Minibinder substitutions against a putative pre-16S rRNA nuclease

The binder covered a surface formed by an extended stretch of strand and loop and two neighbouring helices. The target was a putative pre-16S rRNA nuclease from Hamadaea, possibly a single domain of it. All structures and effects here are unverified predictions from a structural model.

Target sequence: MTSPWVRGVRLGIDVGSVRVGVAKCDPDGILATPLLTLARDNSVDVSVLDTAGIRSATVGVPADIAEIARLVTEHDSVEVVVGLPVNLAGMEGPAAKKVRDYVRVLAEVIAPVPIVMADERMSTVTAARRLSDRGVKGKRQRAVVDQAAAVEILQHYLESRRRQG

Starting binder, 65 residues: QEKDFGGKFILEILVQLAPNKLLFRVRYPSGKEQWFLVELENELTENTSEKYIDDVIEEVVEKAQ

Co-folded model of the target and the binder:
């Protein structure tokens, strides 16, 4: 289940319906820091996108996913960590399905770089993100909240891996 | 550097994601841009010619139309 630890940069991804927050860590996996926020490519519905069509190049790659792939290459990333929204009982709902649909496409594009789904229960950052979205803050502040969520996802994963060993 | 493919499209970005995977973006005369992923059966090496890569790109774009 848990793969051996390989030294290298990880990216942390917070997949939202409108935006994608991105974080990265140092090659030793000590500290996660914000990297950037991407706009979702709304011209493409990942829930019905055929990954075989991507592999055969008969279907285009969503722009946000292509940008993540470029980041993976740019940083020589060894792993991508994606938050999977679950309720407090650990149950997946519609939000988790949307993330899994997104990851299905992302995984095809960045293979063989592995993706780890990290359970993202109700965290302080997740709660702050919800409140910020409802309050309609400025574009810069919304981007900071999205990146903060990605940082929390990645940092938690890094600390979890250190405890396991 | 952008590369023109006979006025049919312009190759804007080409990235090698893995030895057998290319990711590239093209721009059509309409101004539309599109990203493609190409997974090759054989790995690219230092001996792979630019012409081969150009032919793969052109074939991919033509088939997608």
């Amino acid at each position: 289940m848990t793969s051996p630890w390989v030294r290298g940069v990880r990216l942390g991804i917070d997949v939202g319906s409108v935006r994608v927050g991105v974080a990265k860590c140092d090659p030793d996996g000590i500290l996660a820091t914000p990297l950037l926020t991407l706009a979702r490519d709304n011209s493409v519905d990942v829930s019905v996108l055929d990954t075989a069509g991507i592999r055969s190049a008969t279907v285009g790659v969503p722009a946000d996913i292509a940008e993540i792939a470029r980041l993976v290459t740019e940083h020589d990333s060894v792993e991508v960590v994606v938050g999977l929204p679950v309720n407090l009982a650990g149950m997946e709902g519609p939000a988790a399905k949307k993330v899994r649909d997104y990851v299905r496409v992302l995984a095809e594009v960045i293979a063989p770089v592995p993706i780890v789904m990290a359970d993202e229960r109700m965290s302080t950052v997740t709660a702050a993100r919800r409140l910020s979205d409802r309050g309609v803050k400025g574009k810069r502040q919304r981007a900071v909240v999205d990146q903060a969520a990605a940082v929390e996802i990645l940092q938690h994963y890094l600390e979890s891996r250190r405890r396991q060993g | 550097q952008e590369k023109d493919f006979g006025g049919k499209f312009i190759l804007e970005i080409l990235v090698q994601l893995a030895p057998n995977k290319l990711l590239f973006r093209v721009r059509y005369p309409s101004g539309k841009e599109q990203w493609f992923l190409v997974e090759l059966e054989n790995e690219l090496t230092e001996n792979t010619s630019e012409k081969y890569i150009d032919d793969v790109i052109e074939e991919v774009v033509e088939k997608a139309q």

Substitutions were made in the binder, always on the best design so far, and each variant was compared with that design.

The predicted affinity conferred by Leu17→Phe + Leu23→Thr + Phe36→Met trailed far behind that of the starting design. Binder Leu17, on strand 2, had rested against target Ala69 and Val109, and Leu23, on strand 3, against target Ala66. No reliable pose emerged, perhaps because a rigid ring and a small polar side chain fitted this nonpolar patch poorly.

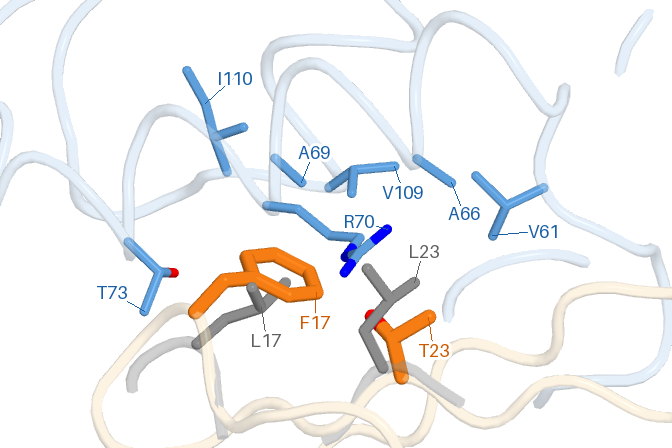
Leu17→Phe + Leu23→Thr, overlaid on the earlier pose near target Ala66, Ala69 and Val109, with old side chains gray, new ones orange and target residues blue. Only one of the repeated predictions is pictured each time, with dashes for its possible hydrogen bonds; the description keeps to bonds found in a majority of the models.

Leu17→Met + Glu39→Trp + Ala64→Val probably impaired binding. Tryptophan removed a like-charge pairing between binder Glu39, on strand 4, and target Glu108, but added considerable bulk. The variant could not be placed confidently, leaving the cause open.

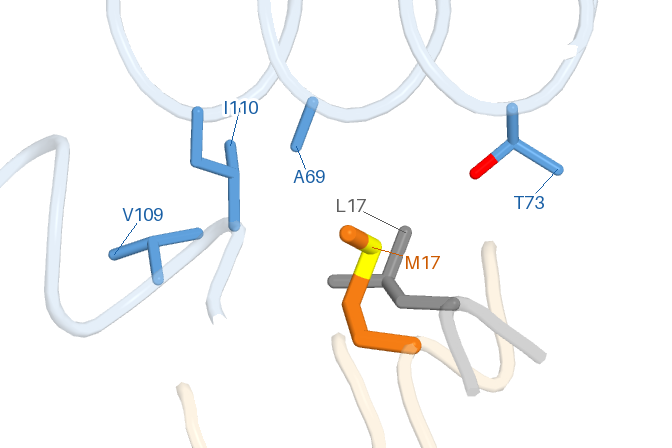
Leu17→Met near target Ala69, Thr73 and Val109.

Leu23→Ile + Val60→Tyr + Ala64→Phe was predicted to leave binding about unchanged. Binder Ile23 still met target Ala66. On the binder's helix, Tyr60 kept the contact with target Ala57 and Phe64 reached target Thr58 and Val59, without evident benefit. The starting design was retained.

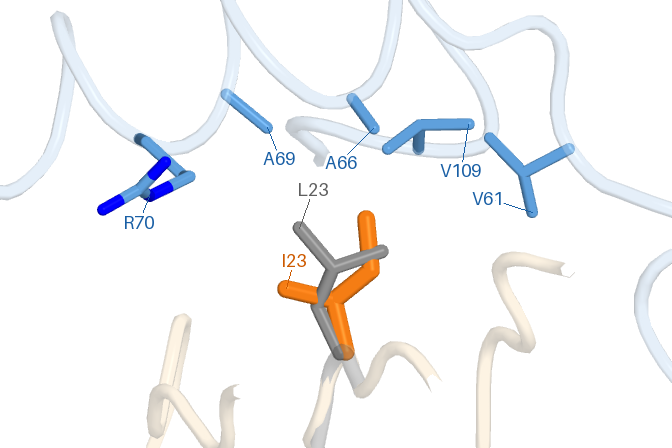
Leu23→Ile near target Ala66, Ala69 and Arg70.

With Leu37→Ala + Glu41→Leu + Glu43→Asp, modelled binding improved, and this became the best design so far. Binder Leu37, on strand 4, had lain against target Ile54 and Val109, whereas alanine only grazed the surface. Binder Gln34, Phe36 and Leu23 gained contacts with target Gly60, Val59 and Arg70, respectively. A smaller side chain may have let the strand settle closer, although loop positions 41 and 43, neither in steady contact, could also have contributed.

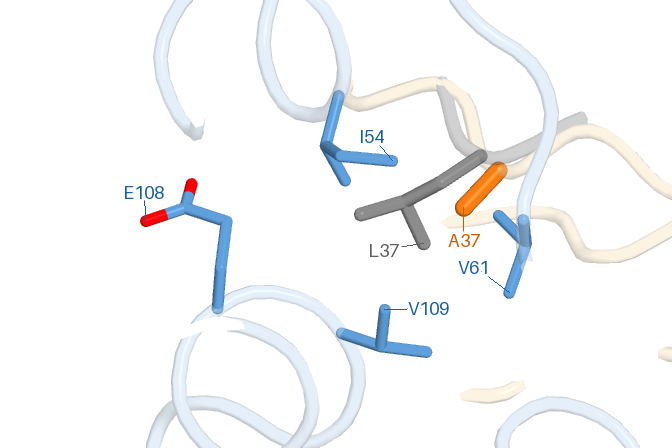
Leu37→Ala near target Ile54, Val61 and Val109.

The Gln16→Arg + Phe36→Tyr + Glu39→Phe variant lost predicted affinity. Binder Phe39 lay against target Ile54, Val59, Glu108 and Val109, and its backbone hydrogen-bonded to target Ser56 and Ala57. However, binder Ile13, Gln34 and Trp35 lost contacts with target Arg70, Gly60 and Val61, respectively. Gains at one end of the strand may have been outweighed by losses elsewhere.

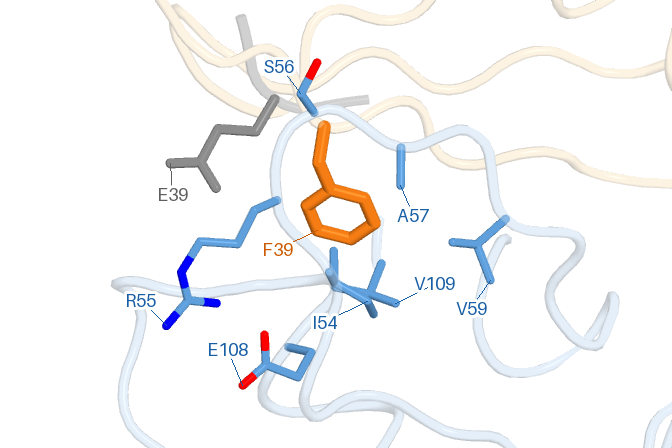
Glu39→Phe near target Ile54, Ser56, Ala57 and Val109.

The predicted affinity conferred by Ile10→Thr + Gln34→Val + Glu59→Lys far exceeded that of the best design so far, and all three were carried forward. On the binder's helix, Glu59 had made no lasting contact, whereas Lys59 lay against target Thr51 and hydrogen-bonded to the backbone of target Ala52. Lysine can donate such a bond, which glutamate cannot. Binder Thr10 stayed clear of the target, and Val34 only brushed it.

The pose also shifted. Binder Trp35 and Ala37 gained backbone hydrogen bonds with target Gly60 and Thr58, and Ala37 met target Val109, while Trp35 left target Arg70. Closer strand pairing plausibly explained the gain, but no single substitution could be credited.

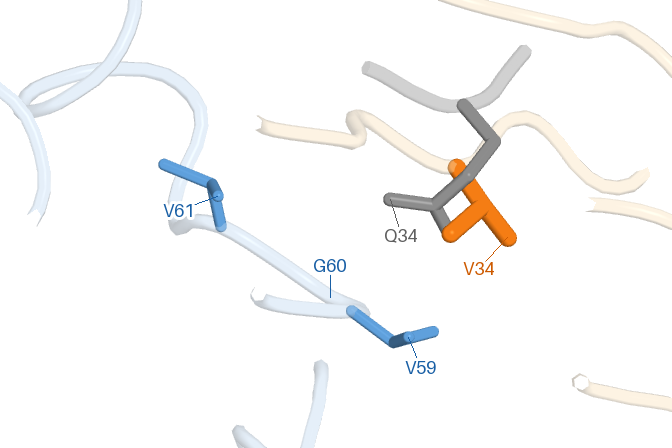
Gln34→Val near target Val59, Gly60 and Val61.

Leu23→Ile + Ala37→Tyr + Lys59→Arg probably impaired binding severely, and gave no dependable pose. Isoleucine had been tolerated earlier, so suspicion fell on the others. Tyrosine may have crowded the paired strands near target Val109, and arginine may not have reproduced lysine's bond to target Ala52.

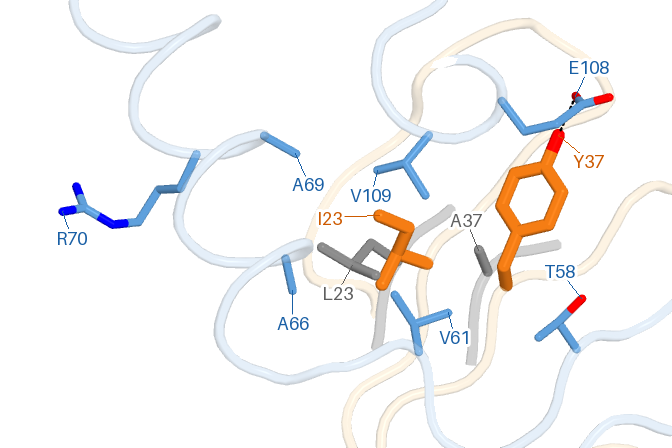
Ala37→Tyr + Leu23→Ile near target Thr58, Ala66 and Val109.

Leu17→Ile + Glu39→Asp + Leu41→Lys was predicted to weaken binding greatly, with no settled pose. In the best design so far, binder Glu39 formed a salt bridge with target Arg55, and Leu41 covered target Gly53, Ile54 and Arg55. Aspartate may have been too short for the bridge, while lysine would bring positive charge near the arginine.

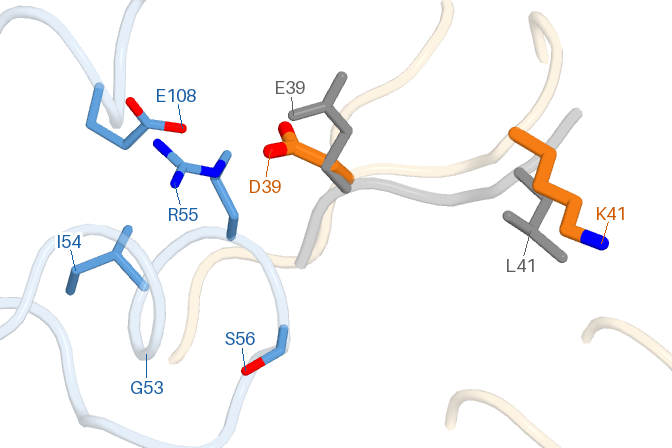
Glu39→Asp + Leu41→Lys near target Ile54, Arg55 and Glu108.

With Val34→Glu + Leu41→Glu + Lys59→Glu, modelled binding weakened sharply. Binder positions 41 and 59, back to their original glutamates, lost steady contact with the target. The pose shifted, and the backbone bonds to target Gly60 and Thr58 disappeared, suggesting that these side chains had helped hold the strands together.

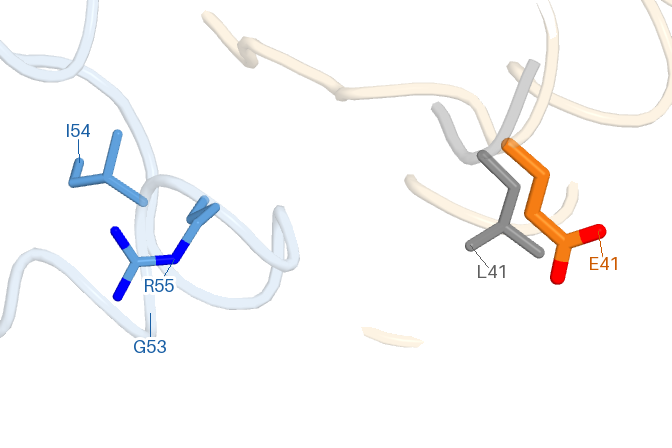
Leu41→Glu near target Gly53, Ile54 and Arg55.

The Leu17→Asn + Lys63→Phe + Ala64→Gly variant lost much of its predicted affinity. Polar Asn17 gave up the binder's contact with target Ala69, and helix positions 63 and 64 let go of target Leu49 and Val59. Binder Lys59 also lost its bond to target Ala52. Glycine, a poor helix former, may have loosened this end of the binder.

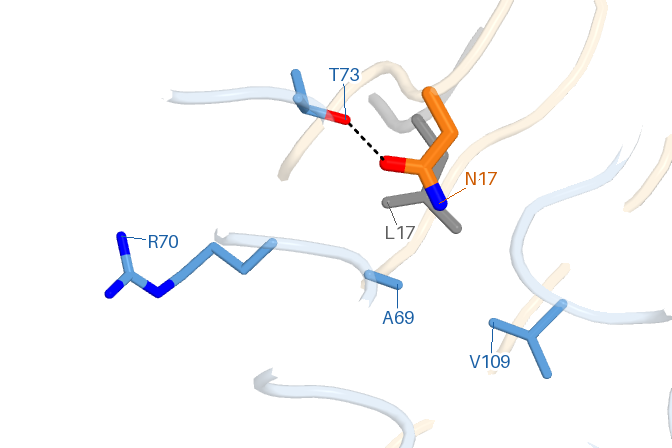
Leu17→Asn near target Ala69, Thr73 and Val109.

The predicted affinity conferred by Val15→Leu + Lys21→Ile + Leu40→Ile fell far short of the best design so far, and the pose was uncertain. Binder Val15 and Leu40 had only skimmed the target, but Lys21, on strand 3, had hydrogen-bonded to the backbone of target Glu108, Val109 and Ala111. Its positive charge suited the carbonyls at that helix end, an interaction unavailable to isoleucine.

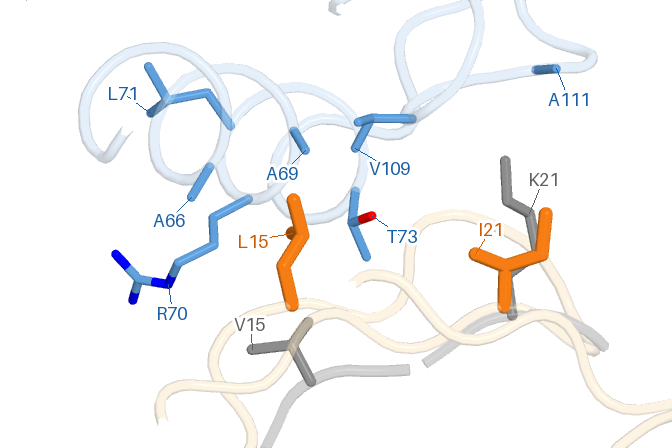
Lys21→Ile + Val15→Leu, overlaid on the earlier pose near target Arg70, Val109 and Ala111.

Trp35→Met + Glu39→Arg + Lys63→Leu probably impaired binding greatly. Binder positions 35 and 39 kept their backbone bonds, but Met35 lost the side-chain contact with target Val61, and Arg39 replaced the salt bridge to target Arg55 with a like-charge pairing. Binder Leu63 only brushed target Leu49. Strand pairing alone was apparently insufficient.

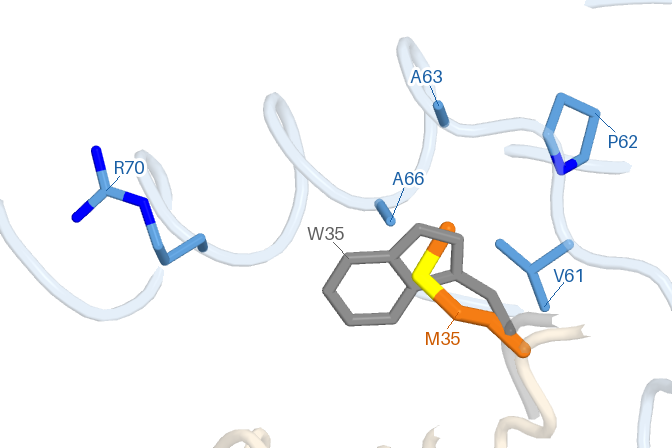
Trp35→Met near target Val61, Ala63 and Ala66.

Ala37→Tyr + Leu41→Asp + Lys63→Ala was predicted to weaken binding substantially, and no credible pose was found. Tyrosine may again have crowded the strands, while the shorter side chains probably gave up contact with target Ile54 and Leu49.

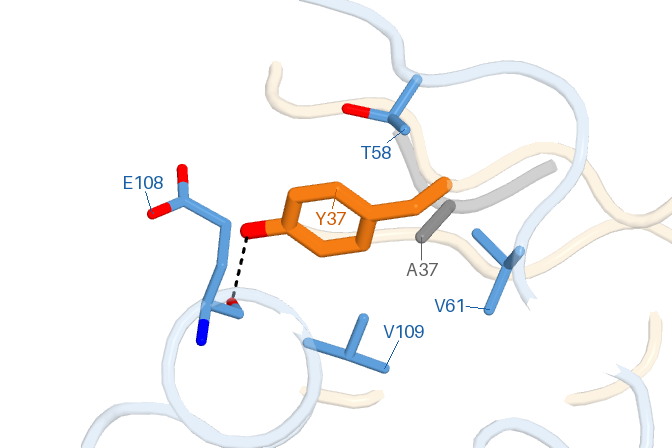
Ala37→Tyr near target Thr58, Val61 and Val109.

With Val15→Leu + Leu17→Ile + Lys21→Gln, modelled binding weakened greatly and the placement was unresolved. Glutamine can donate hydrogen bonds, but lacks lysine's charge and reach toward the target's helix end. The strand 2 substitutions had each appeared in a much weaker variant already and could equally have been responsible.

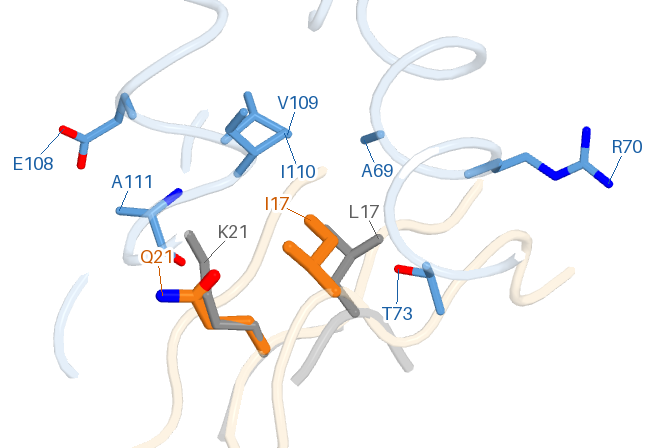
Lys21→Gln + Leu17→Ile, overlaid on the earlier pose near target Ala69, Glu108 and Ala111.

The Gln1→Met + Val34→Arg + Ala37→Val variant suffered a large loss of predicted affinity and had no trustworthy pose. Binder position 1 had lain clear of the target. Even valine may have been too large against target Val109, though arginine near target Gly60 was another possible cause.

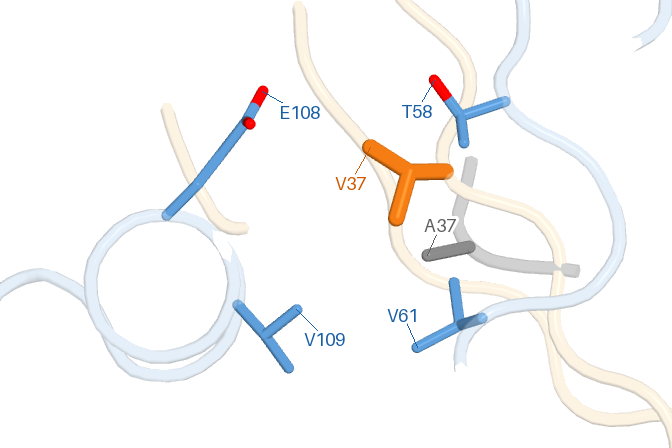
Ala37→Val near target Thr58, Val61 and Val109.

The predicted affinity conferred by Leu40→Phe + Leu41→Val + Tyr52→Phe trailed that of the best design so far. Binder Val41 kept target Gly53 and Ile54 but no longer reached target Arg55, and neither phenylalanine made firm contact. Binder Lys59 lost its bond to target Ala52, and new contacts, including one from binder Lys63 to the backbone of target Asp50, apparently did not compensate.

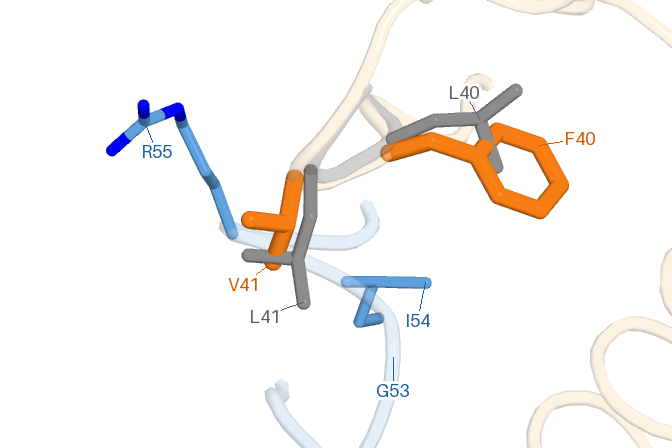
Leu41→Val + Leu40→Phe near target Gly53, Ile54 and Arg55.

Glu39→Ser + Leu41→Tyr + Tyr52→Glu probably impaired binding severely, leaving no convincing pose. Serine could not form the salt bridge with target Arg55, and tyrosine may have been too bulky for the neighbouring spot that binder Leu41 had filled.

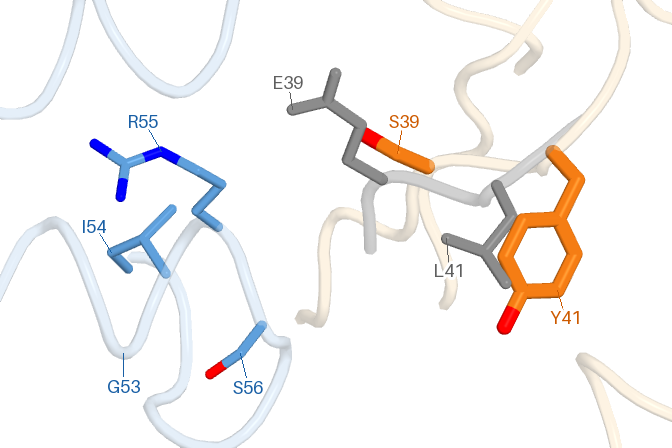
Glu39→Ser + Leu41→Tyr near target Gly53, Ile54 and Arg55.

Trp35→Tyr + Ala37→Glu + Lys59→Met was predicted to weaken binding greatly, and the binder could not be positioned reliably. Tyrosine offered less surface to target Val61, Ala63 and Ala66, glutamate would put negative charge near target Val109 and Glu108, and methionine could not donate lysine's hydrogen bond. Any of these could have contributed.

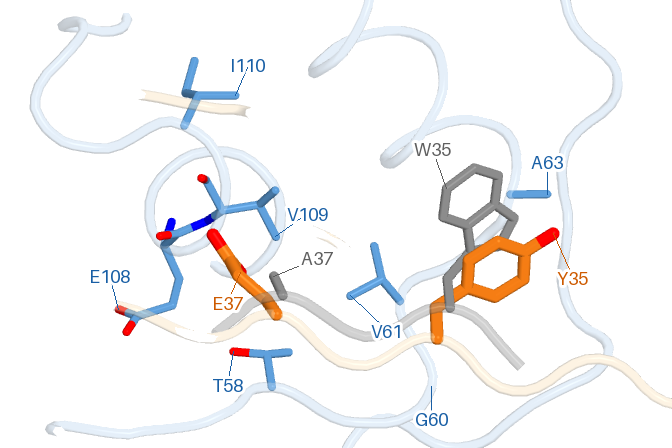
Trp35→Tyr + Ala37→Glu, overlaid on the earlier pose near target Val61, Ala63 and Val109.

The best design overall carried Ile10→Thr + Gln34→Val + Leu37→Ala + Glu41→Leu + Glu43→Asp + Glu59→Lys. It was predicted to bind far better than the start, with a confidently modelled interface.

Final binder: QEKDFGGKFTLEILVQLAPNKLLFRVRYPSGKEVWFAVELLNDLTENTSEKYIDDVIEKVVEKAQ

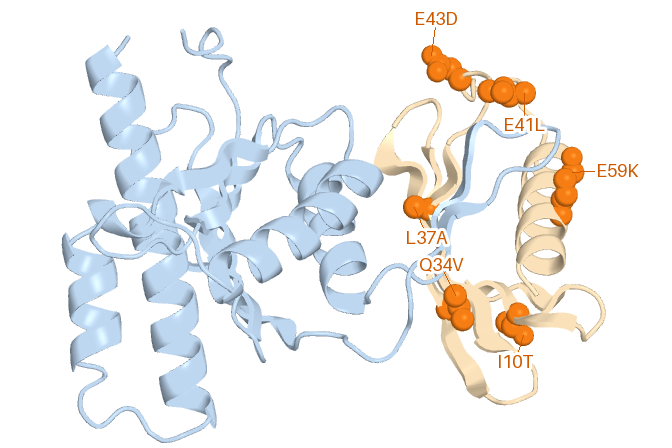
The final complex, with the target pale blue, the binder pale orange and side chains that differ from the start as orange spheres.

Because substitutions always came in groups, the preferences at individual positions remained inferences. The predictions favored a binder strand paired, backbone to backbone, with the target between Arg55 and Val61. Along it, they favored a broad aromatic side chain at binder position 35 over target Val61, Ala63 and Ala66, a small one at 37 against target Val109, and glutamate at 39 to meet target Arg55, despite the nearby target Glu108. Leucine at binder position 41 suited the surface around target Ile54.

Around that strand, the predictions favored aliphatic side chains at binder positions 17 and 23, against target Ala69 and Ala66, and lysines at 21 and 59 to bond with the backbone around target Val109 and Ala52. Binder Val60, Lys63 and Ala64 added contacts with target Ile54, Leu49 and Val59. The changes to avoid appeared to be bulk at binder position 37, charge at 41, positive charge at 39, and replacement of Leu17, Trp35 or either hydrogen-bonding lysine.